Q: The target is a DUF4467 domain-containing protein from Bacillaceae: MRFKPLVVLILSLSFLSACKDDYEKTKSIQKEKYDSAINQVIELENERLKSENKPEIKRNETGIVVYNKGELIWLLYYVDSKEVTATYQKENNKYVLLPAKEASDKIDEANEEYIENLGKK

The starting minibinder is: NEEEQEEELRRIASTLRRLRRLARLLAEQMRQGIISPEEAENILRWIIRKLEEAREEAEAVLQ

Where do they meet?

A: The binder's first helix lies against target Y67, W74, I107, D108 and E112 to I115. Its second reaches target W74, L76, E83, L118 and G119. All structures and binding effects here are computed rather than measured, and may be mistaken.

Q: Do the binder substitutions Q5R, S36T and P37R enhance binding?

A: Yes, they are predicted to. From no lasting contacts, loop residue T36 now meets target Y23 and R37 grazes target S14, while R5 stays clear. No substitution can be credited alone. This design becomes the parent, the one to beat.

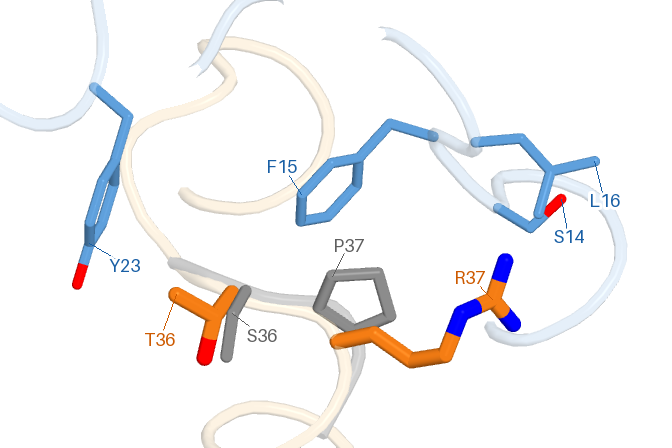
S36T and P37R near target Y23 and S14, with old side chains gray, new ones orange and target residues blue. These views use one predicted model apiece and draw its polar contacts as dashes; a bond that most other predictions lack is treated as absent in the text.

Q: I'm worried R21W with I35L might wreck binding. Should I be?

A: Yes, predicted binding is far worse, with no reliable placement. The first helix's R21 pairs with target E112 and hydrogen-bonds to the backbone of I107, D108 and A110. Tryptophan lacks that charge, a likelier cause than changing loop residue I35, which only brushes target Y23.

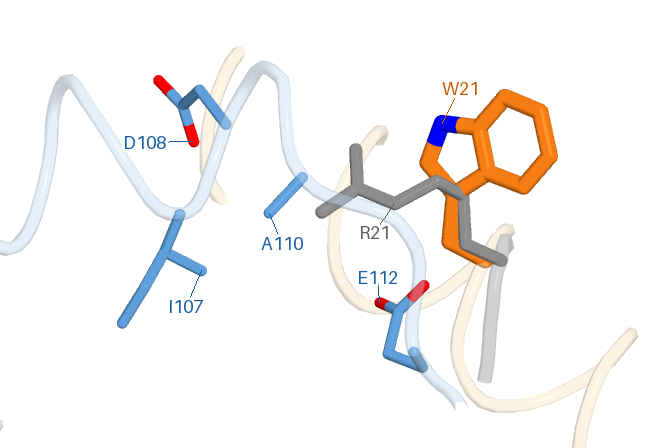
R21W beside target I107, D108, A110 and E112.

Q: Will L22E with N42H let the binder engage more strongly?

A: No, much less strongly in the model. Replacing leucine puts a negative charge beside target E112, probably causing repulsion, and binder R18 loses target Y67, W74 and I107. H42 keeps asparagine's partners, target G119 and K120.

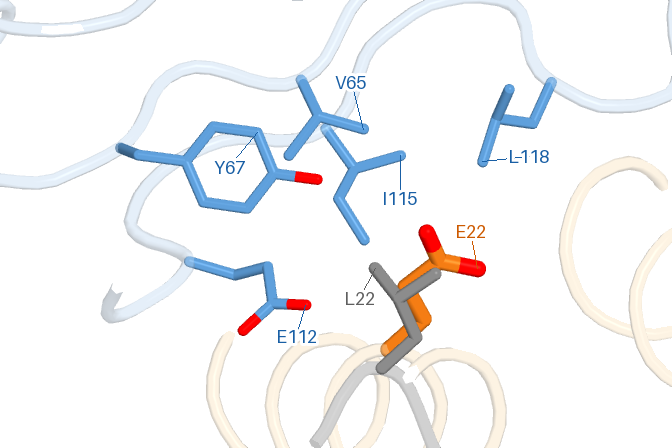
L22E near target V65, E112 and I115.

Q: Does R17V with R18K make a weaker binder?

A: Yes, weaker by prediction. V17 gives up a salt bridge to target D108. K18 forms one there and hydrogen-bonds to target S104, but abandons arginine's aromatic partners, Y67 and W74. That seems a poor trade.

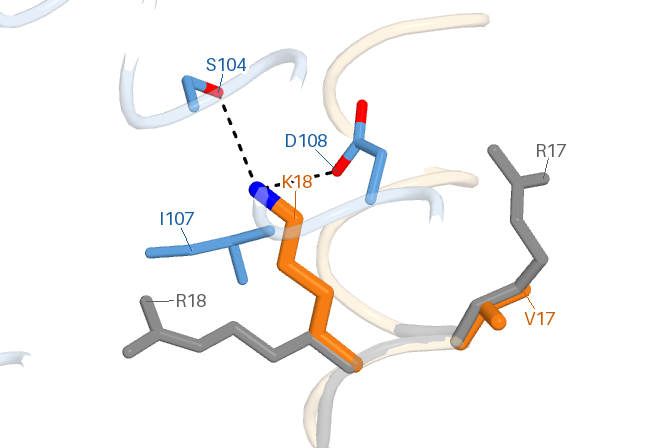
R17V and R18K near target S104, I107 and D108.

Q: I need something at least as good as the parent. Does N42F with R55E clear that bar?

A: Yes, it is predicted to surpass it, and becomes the parent. In the second helix, F42 extends asparagine's contact with target G119 and K120 to N117 and L118, plausibly because a flat ring covers this loop well. The binder shifts, and its Q29 hydrogen-bonds to target I115's backbone. E55, like R55, stays off the interface, though its contribution is not isolated.

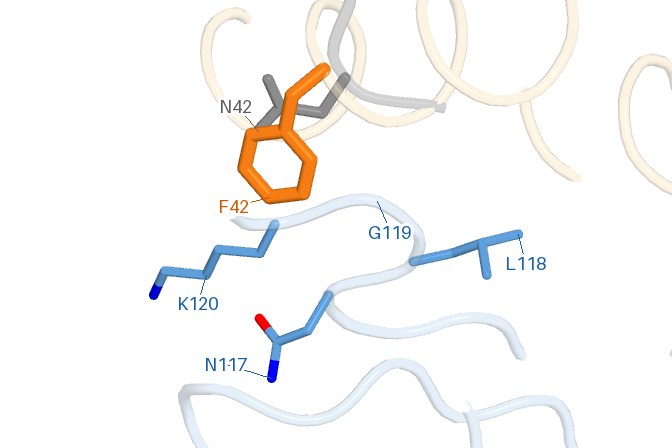
N42F against target N117 to K120.

Q: Is a design with R18Q, L25M and F42V worth synthesizing for tighter binding?

A: No, it is expected to bind far worse. Q18 keeps the hydrogen bond to target Y67 but loses W74, and the small V42 reaches only target G119. M25 retains leucine's partners. Several losses could contribute.

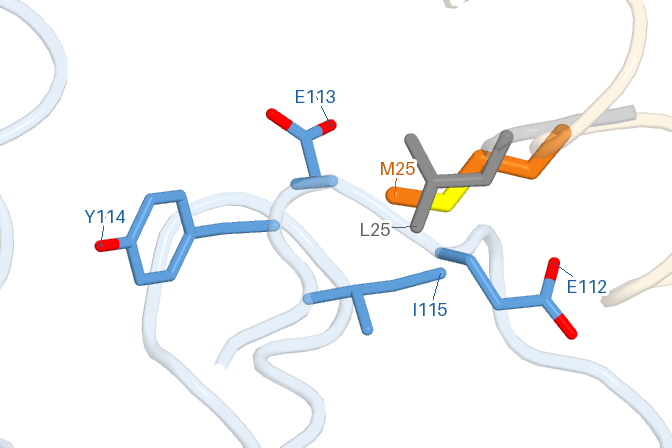
L25M along target E112 to I115.

Q: Does S14R enhance binding?

A: No, predicted binding is essentially unaltered, so the parent stays. A hydrogen bond to target D108 becomes a salt bridge, and either seems to serve.

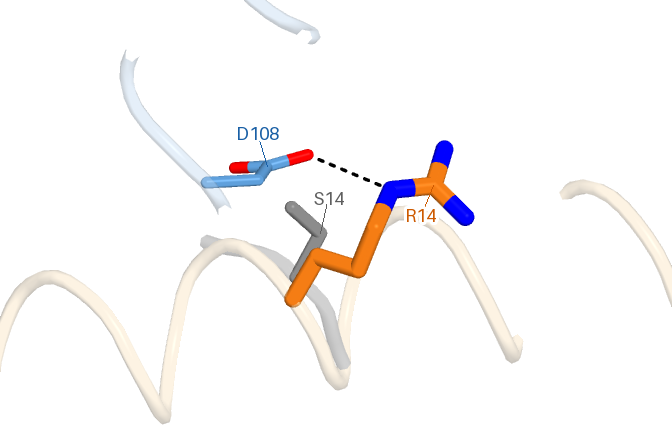
S14R beside target D108.

Q: Should I worry that R17A, F42R and A60E might wreck binding?

A: Yes, binding is predicted to worsen greatly. R42 loses the ring's contacts with target N117 and L118 and brings positive charge near K120. It is the likely cause, since positions 17 and 60 have no lasting contact before or after.

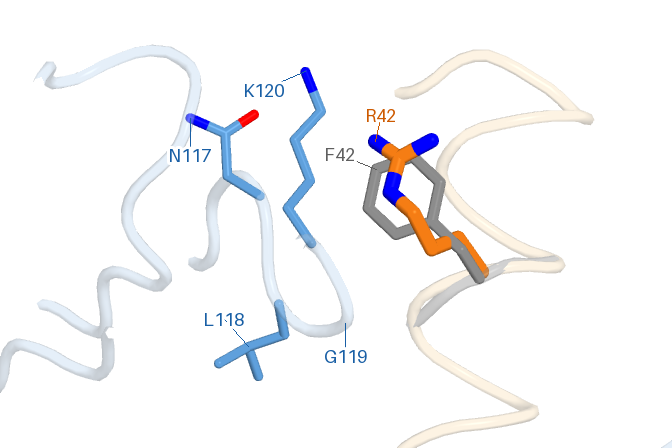
F42R near target N117 to K120.

Q: Will F42M make the binder engage more strongly?

A: No, far less strongly in the prediction. Methionine keeps target N117, G119 and K120 but misses L118. Hydrophobicity alone appears insufficient, and phenylalanine's broad, rigid shape probably matters.

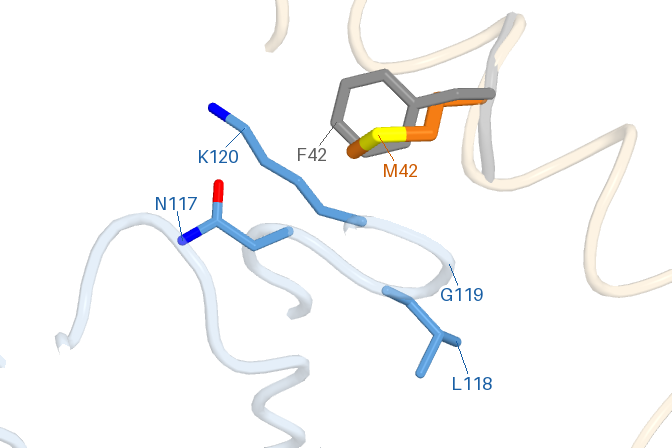
F42M against target N117 to K120.

Q: Does R18W weaken the binder?

A: No, it is modelled as stronger and becomes the parent. Tryptophan keeps arginine's hydrogen bond to target Y67 and its contacts with W74 and I107. The binder resettles, bringing its Q29 against target Y114. Similar contacts leave the gain partly unexplained, but an indole may suit this largely nonpolar patch better.

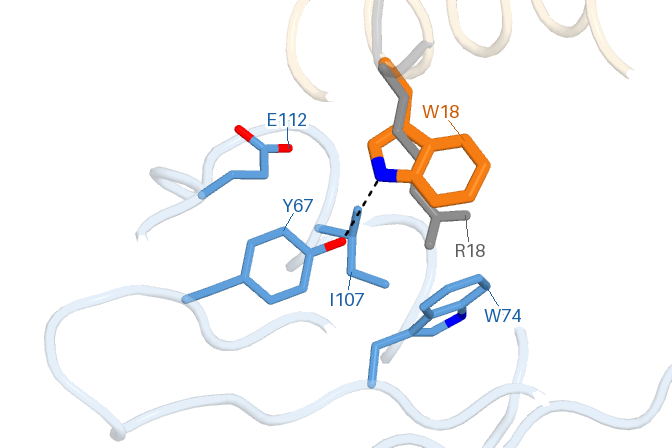
R18W among target Y67, W74 and I107.

Q: Does Q29K at least match the parent?

A: No, it is predicted to fall far short. Glutamine rests against target Y114 and hydrogen-bonds to I115's backbone. Lysine bonds instead to target Q30 and E113's backbone, while binder W18 loses target I107 and binder L25 loses Y114. The neutral amide seems to help seat the first helix.

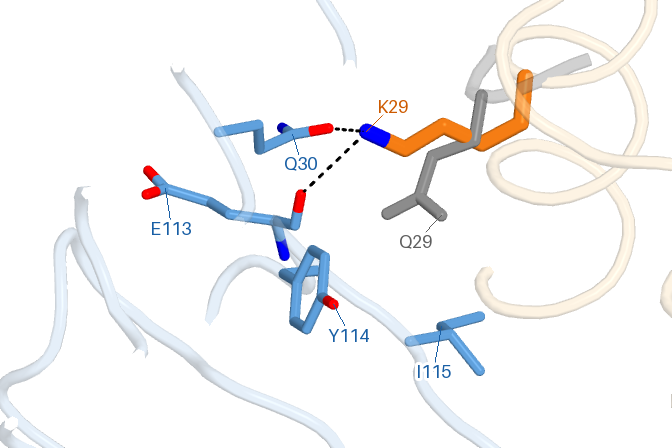
Q29K near target Q30 and E113 to I115.

Q: Is W18K worth making for tighter binding?

A: No, it is expected to bind worse. Lysine trades target Y67, W74 and I107 for D108 alone. As in the earlier lysine design, leaving the aromatic patch appears costly.

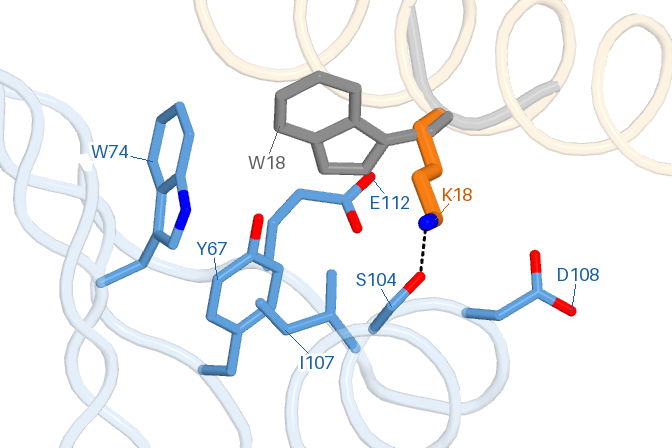
W18K near target Y67, W74, I107 and D108.

Q: Do W18Y, I34M and I43K enhance binding?

A: No, predicted binding drops sharply, and the complex is too uncertain to read. In the parent, loop residue I34 touches target K27 and Q30, and the second helix's I43 touches target I115 and L118. A charge among those hydrophobic groups could be harmful, so tyrosine at 18 cannot be judged separately.

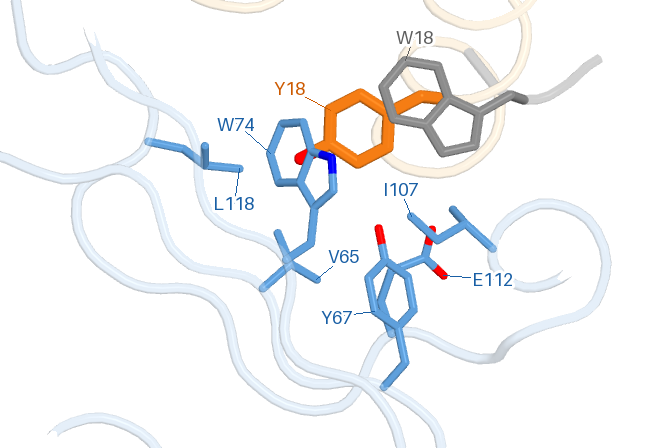
W18Y near target Y67, W74 and I107.

Q: I'm worried about R21V with R49E. Should I be?

A: Yes, predicted binding is far worse, with no dependable arrangement. Valine cannot make R21's salt bridge to target E112, and R49E puts an acid where arginine pairs with target E83. Either could be damaging.

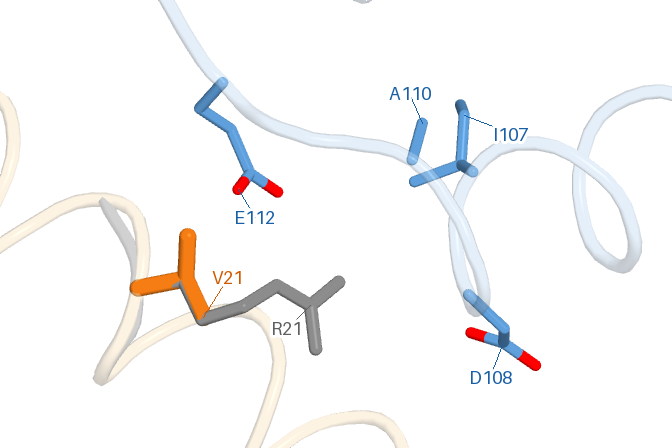
R21V laid onto the earlier pose, near target I107 and E112.

Q: Will L25F, Q29V and I34N let it engage more strongly?

A: No, much less strongly in the model. F25 keeps target E112 to I115, but V29 loses both Y114 and the I115 backbone bond, and N34 only skims the target helix around K27 and Q30. Those losses are likelier causes than the new ring.

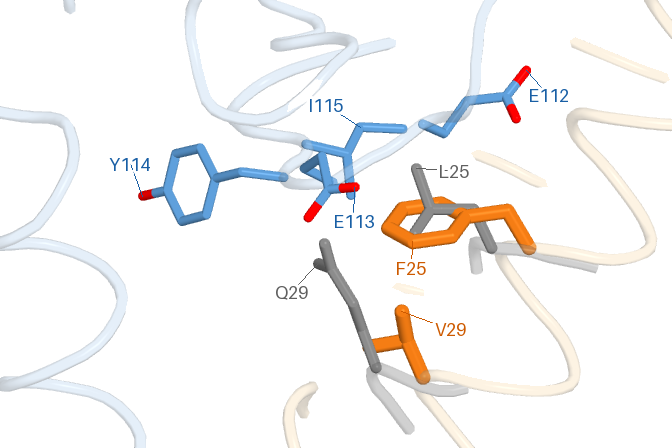
L25F and Q29V along target E112 to I115.

Q: Does L25M alone make a weaker binder?

A: Yes, it is predicted to. Methionine keeps target E112, E113 and I115 but loses Y114 here. It retains that contact in the earlier combined design, so the cause is uncertain; branched leucine may simply fit this strand better.

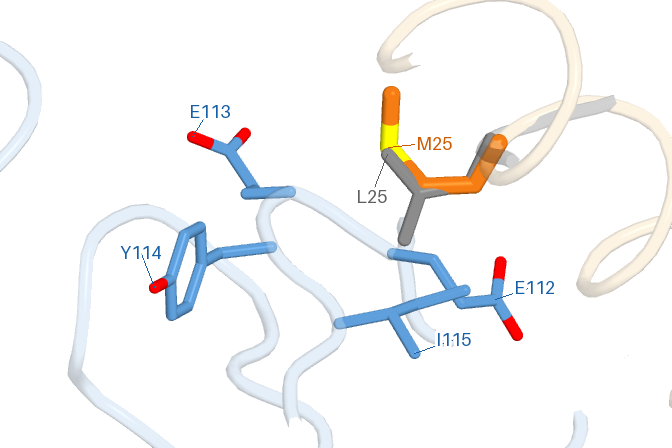
L25M along target E112 to I115.

Q: Is a design with L22R, L25Y and W46Y at least as good as the parent?

A: No, it falls far short in the prediction, with no trustworthy binding mode. It alters L22 against target V65, L25 along target E112 to I115, and W46, which touches target W74, L76, L118 and G119 and hydrogen-bonds to E83. Disturbing so much hydrophobic contact probably explains the drop, but the effects cannot be separated.

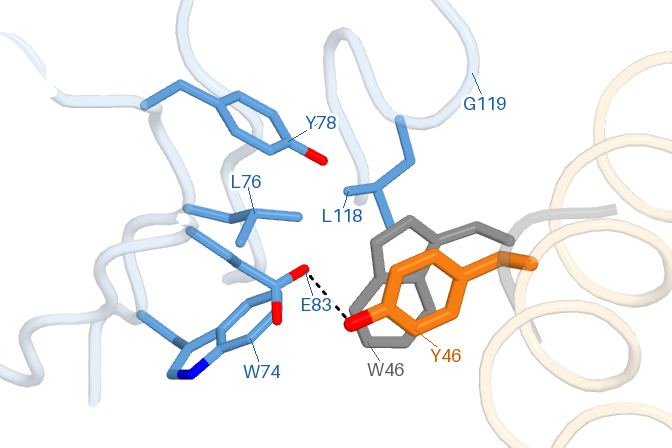
W46Y near target W74, L76, E83 and L118.

Q: Is S14A with W46F worth synthesizing?

A: No, it is expected to bind far worse. A14 drops the hydrogen bond to target D108. F46 keeps target L76, L118 and G119 but loses W74 and, lacking an indole NH, the bond to E83. Both substitutions may contribute.

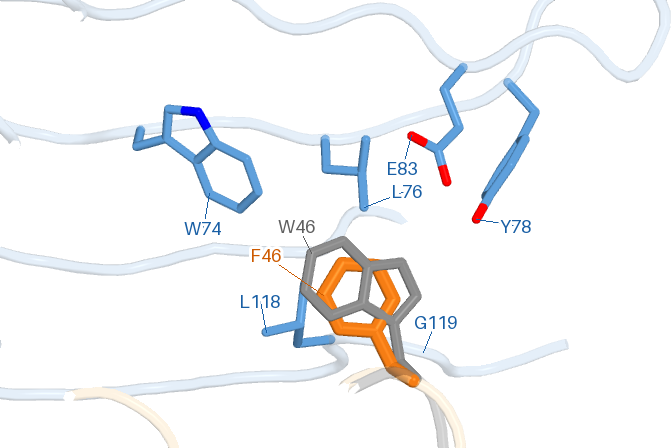
W46F near target W74, L76, E83 and L118.

Q: Does T36W with I43W enhance binding?

A: No, predicted binding is about the same, so the parent stays. W36 leans on target Y23 and K27, where threonine only grazes K27. W43 keeps target I115, gives up L118, reaches G63, W74, L76 and N117, and hydrogen-bonds to E116's backbone. However, binder F42 and W46 also lose target L118, perhaps cancelling the gains.

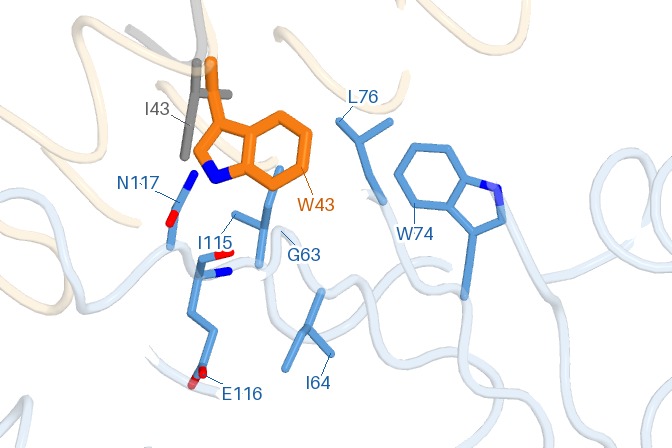
I43W among target G63, W74, L76 and I115 to N117.

Q: Which design is best overall?

A: The one carrying Q5R, S36T, P37R, R18W, N42F and R55E, predicted to bind far better than the start, with a confidently modelled interface: NEEEREEELRRIASTLRWLRRLARLLAEQMRQGIITREEAEFILRWIIRKLEEAEEEAEAVLQ

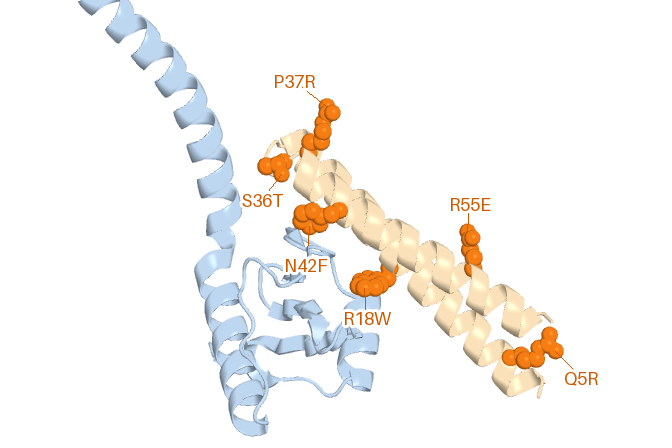
The final complex, with the target pale blue, the binder pale orange and side chains changed from the start as orange spheres.

Q: What does this target want from a binder?

A: The predictions favor large aromatics at binder positions 18 and 42: tryptophan against target Y67, W74 and I107, and phenylalanine over target N117 to K120. Along the target's E112 to I115 stretch, they favor leucine at 25 and glutamine at 29.

Designs with combined substitutions suggest, less firmly, keeping binder W46 for its hydrophobic contacts and hydrogen bond, hydrophobic residues at 22 and 43, and arginines at 21 and 49 facing target E112 and E83. Position 14 accepts serine or arginine.

The predictions discourage lysine at 18 or 29, methionine at 25 or 42, and probably like charges beside target E112, E83 or K120. Extra bulk offers no predicted gain where it comes at the expense of existing contacts.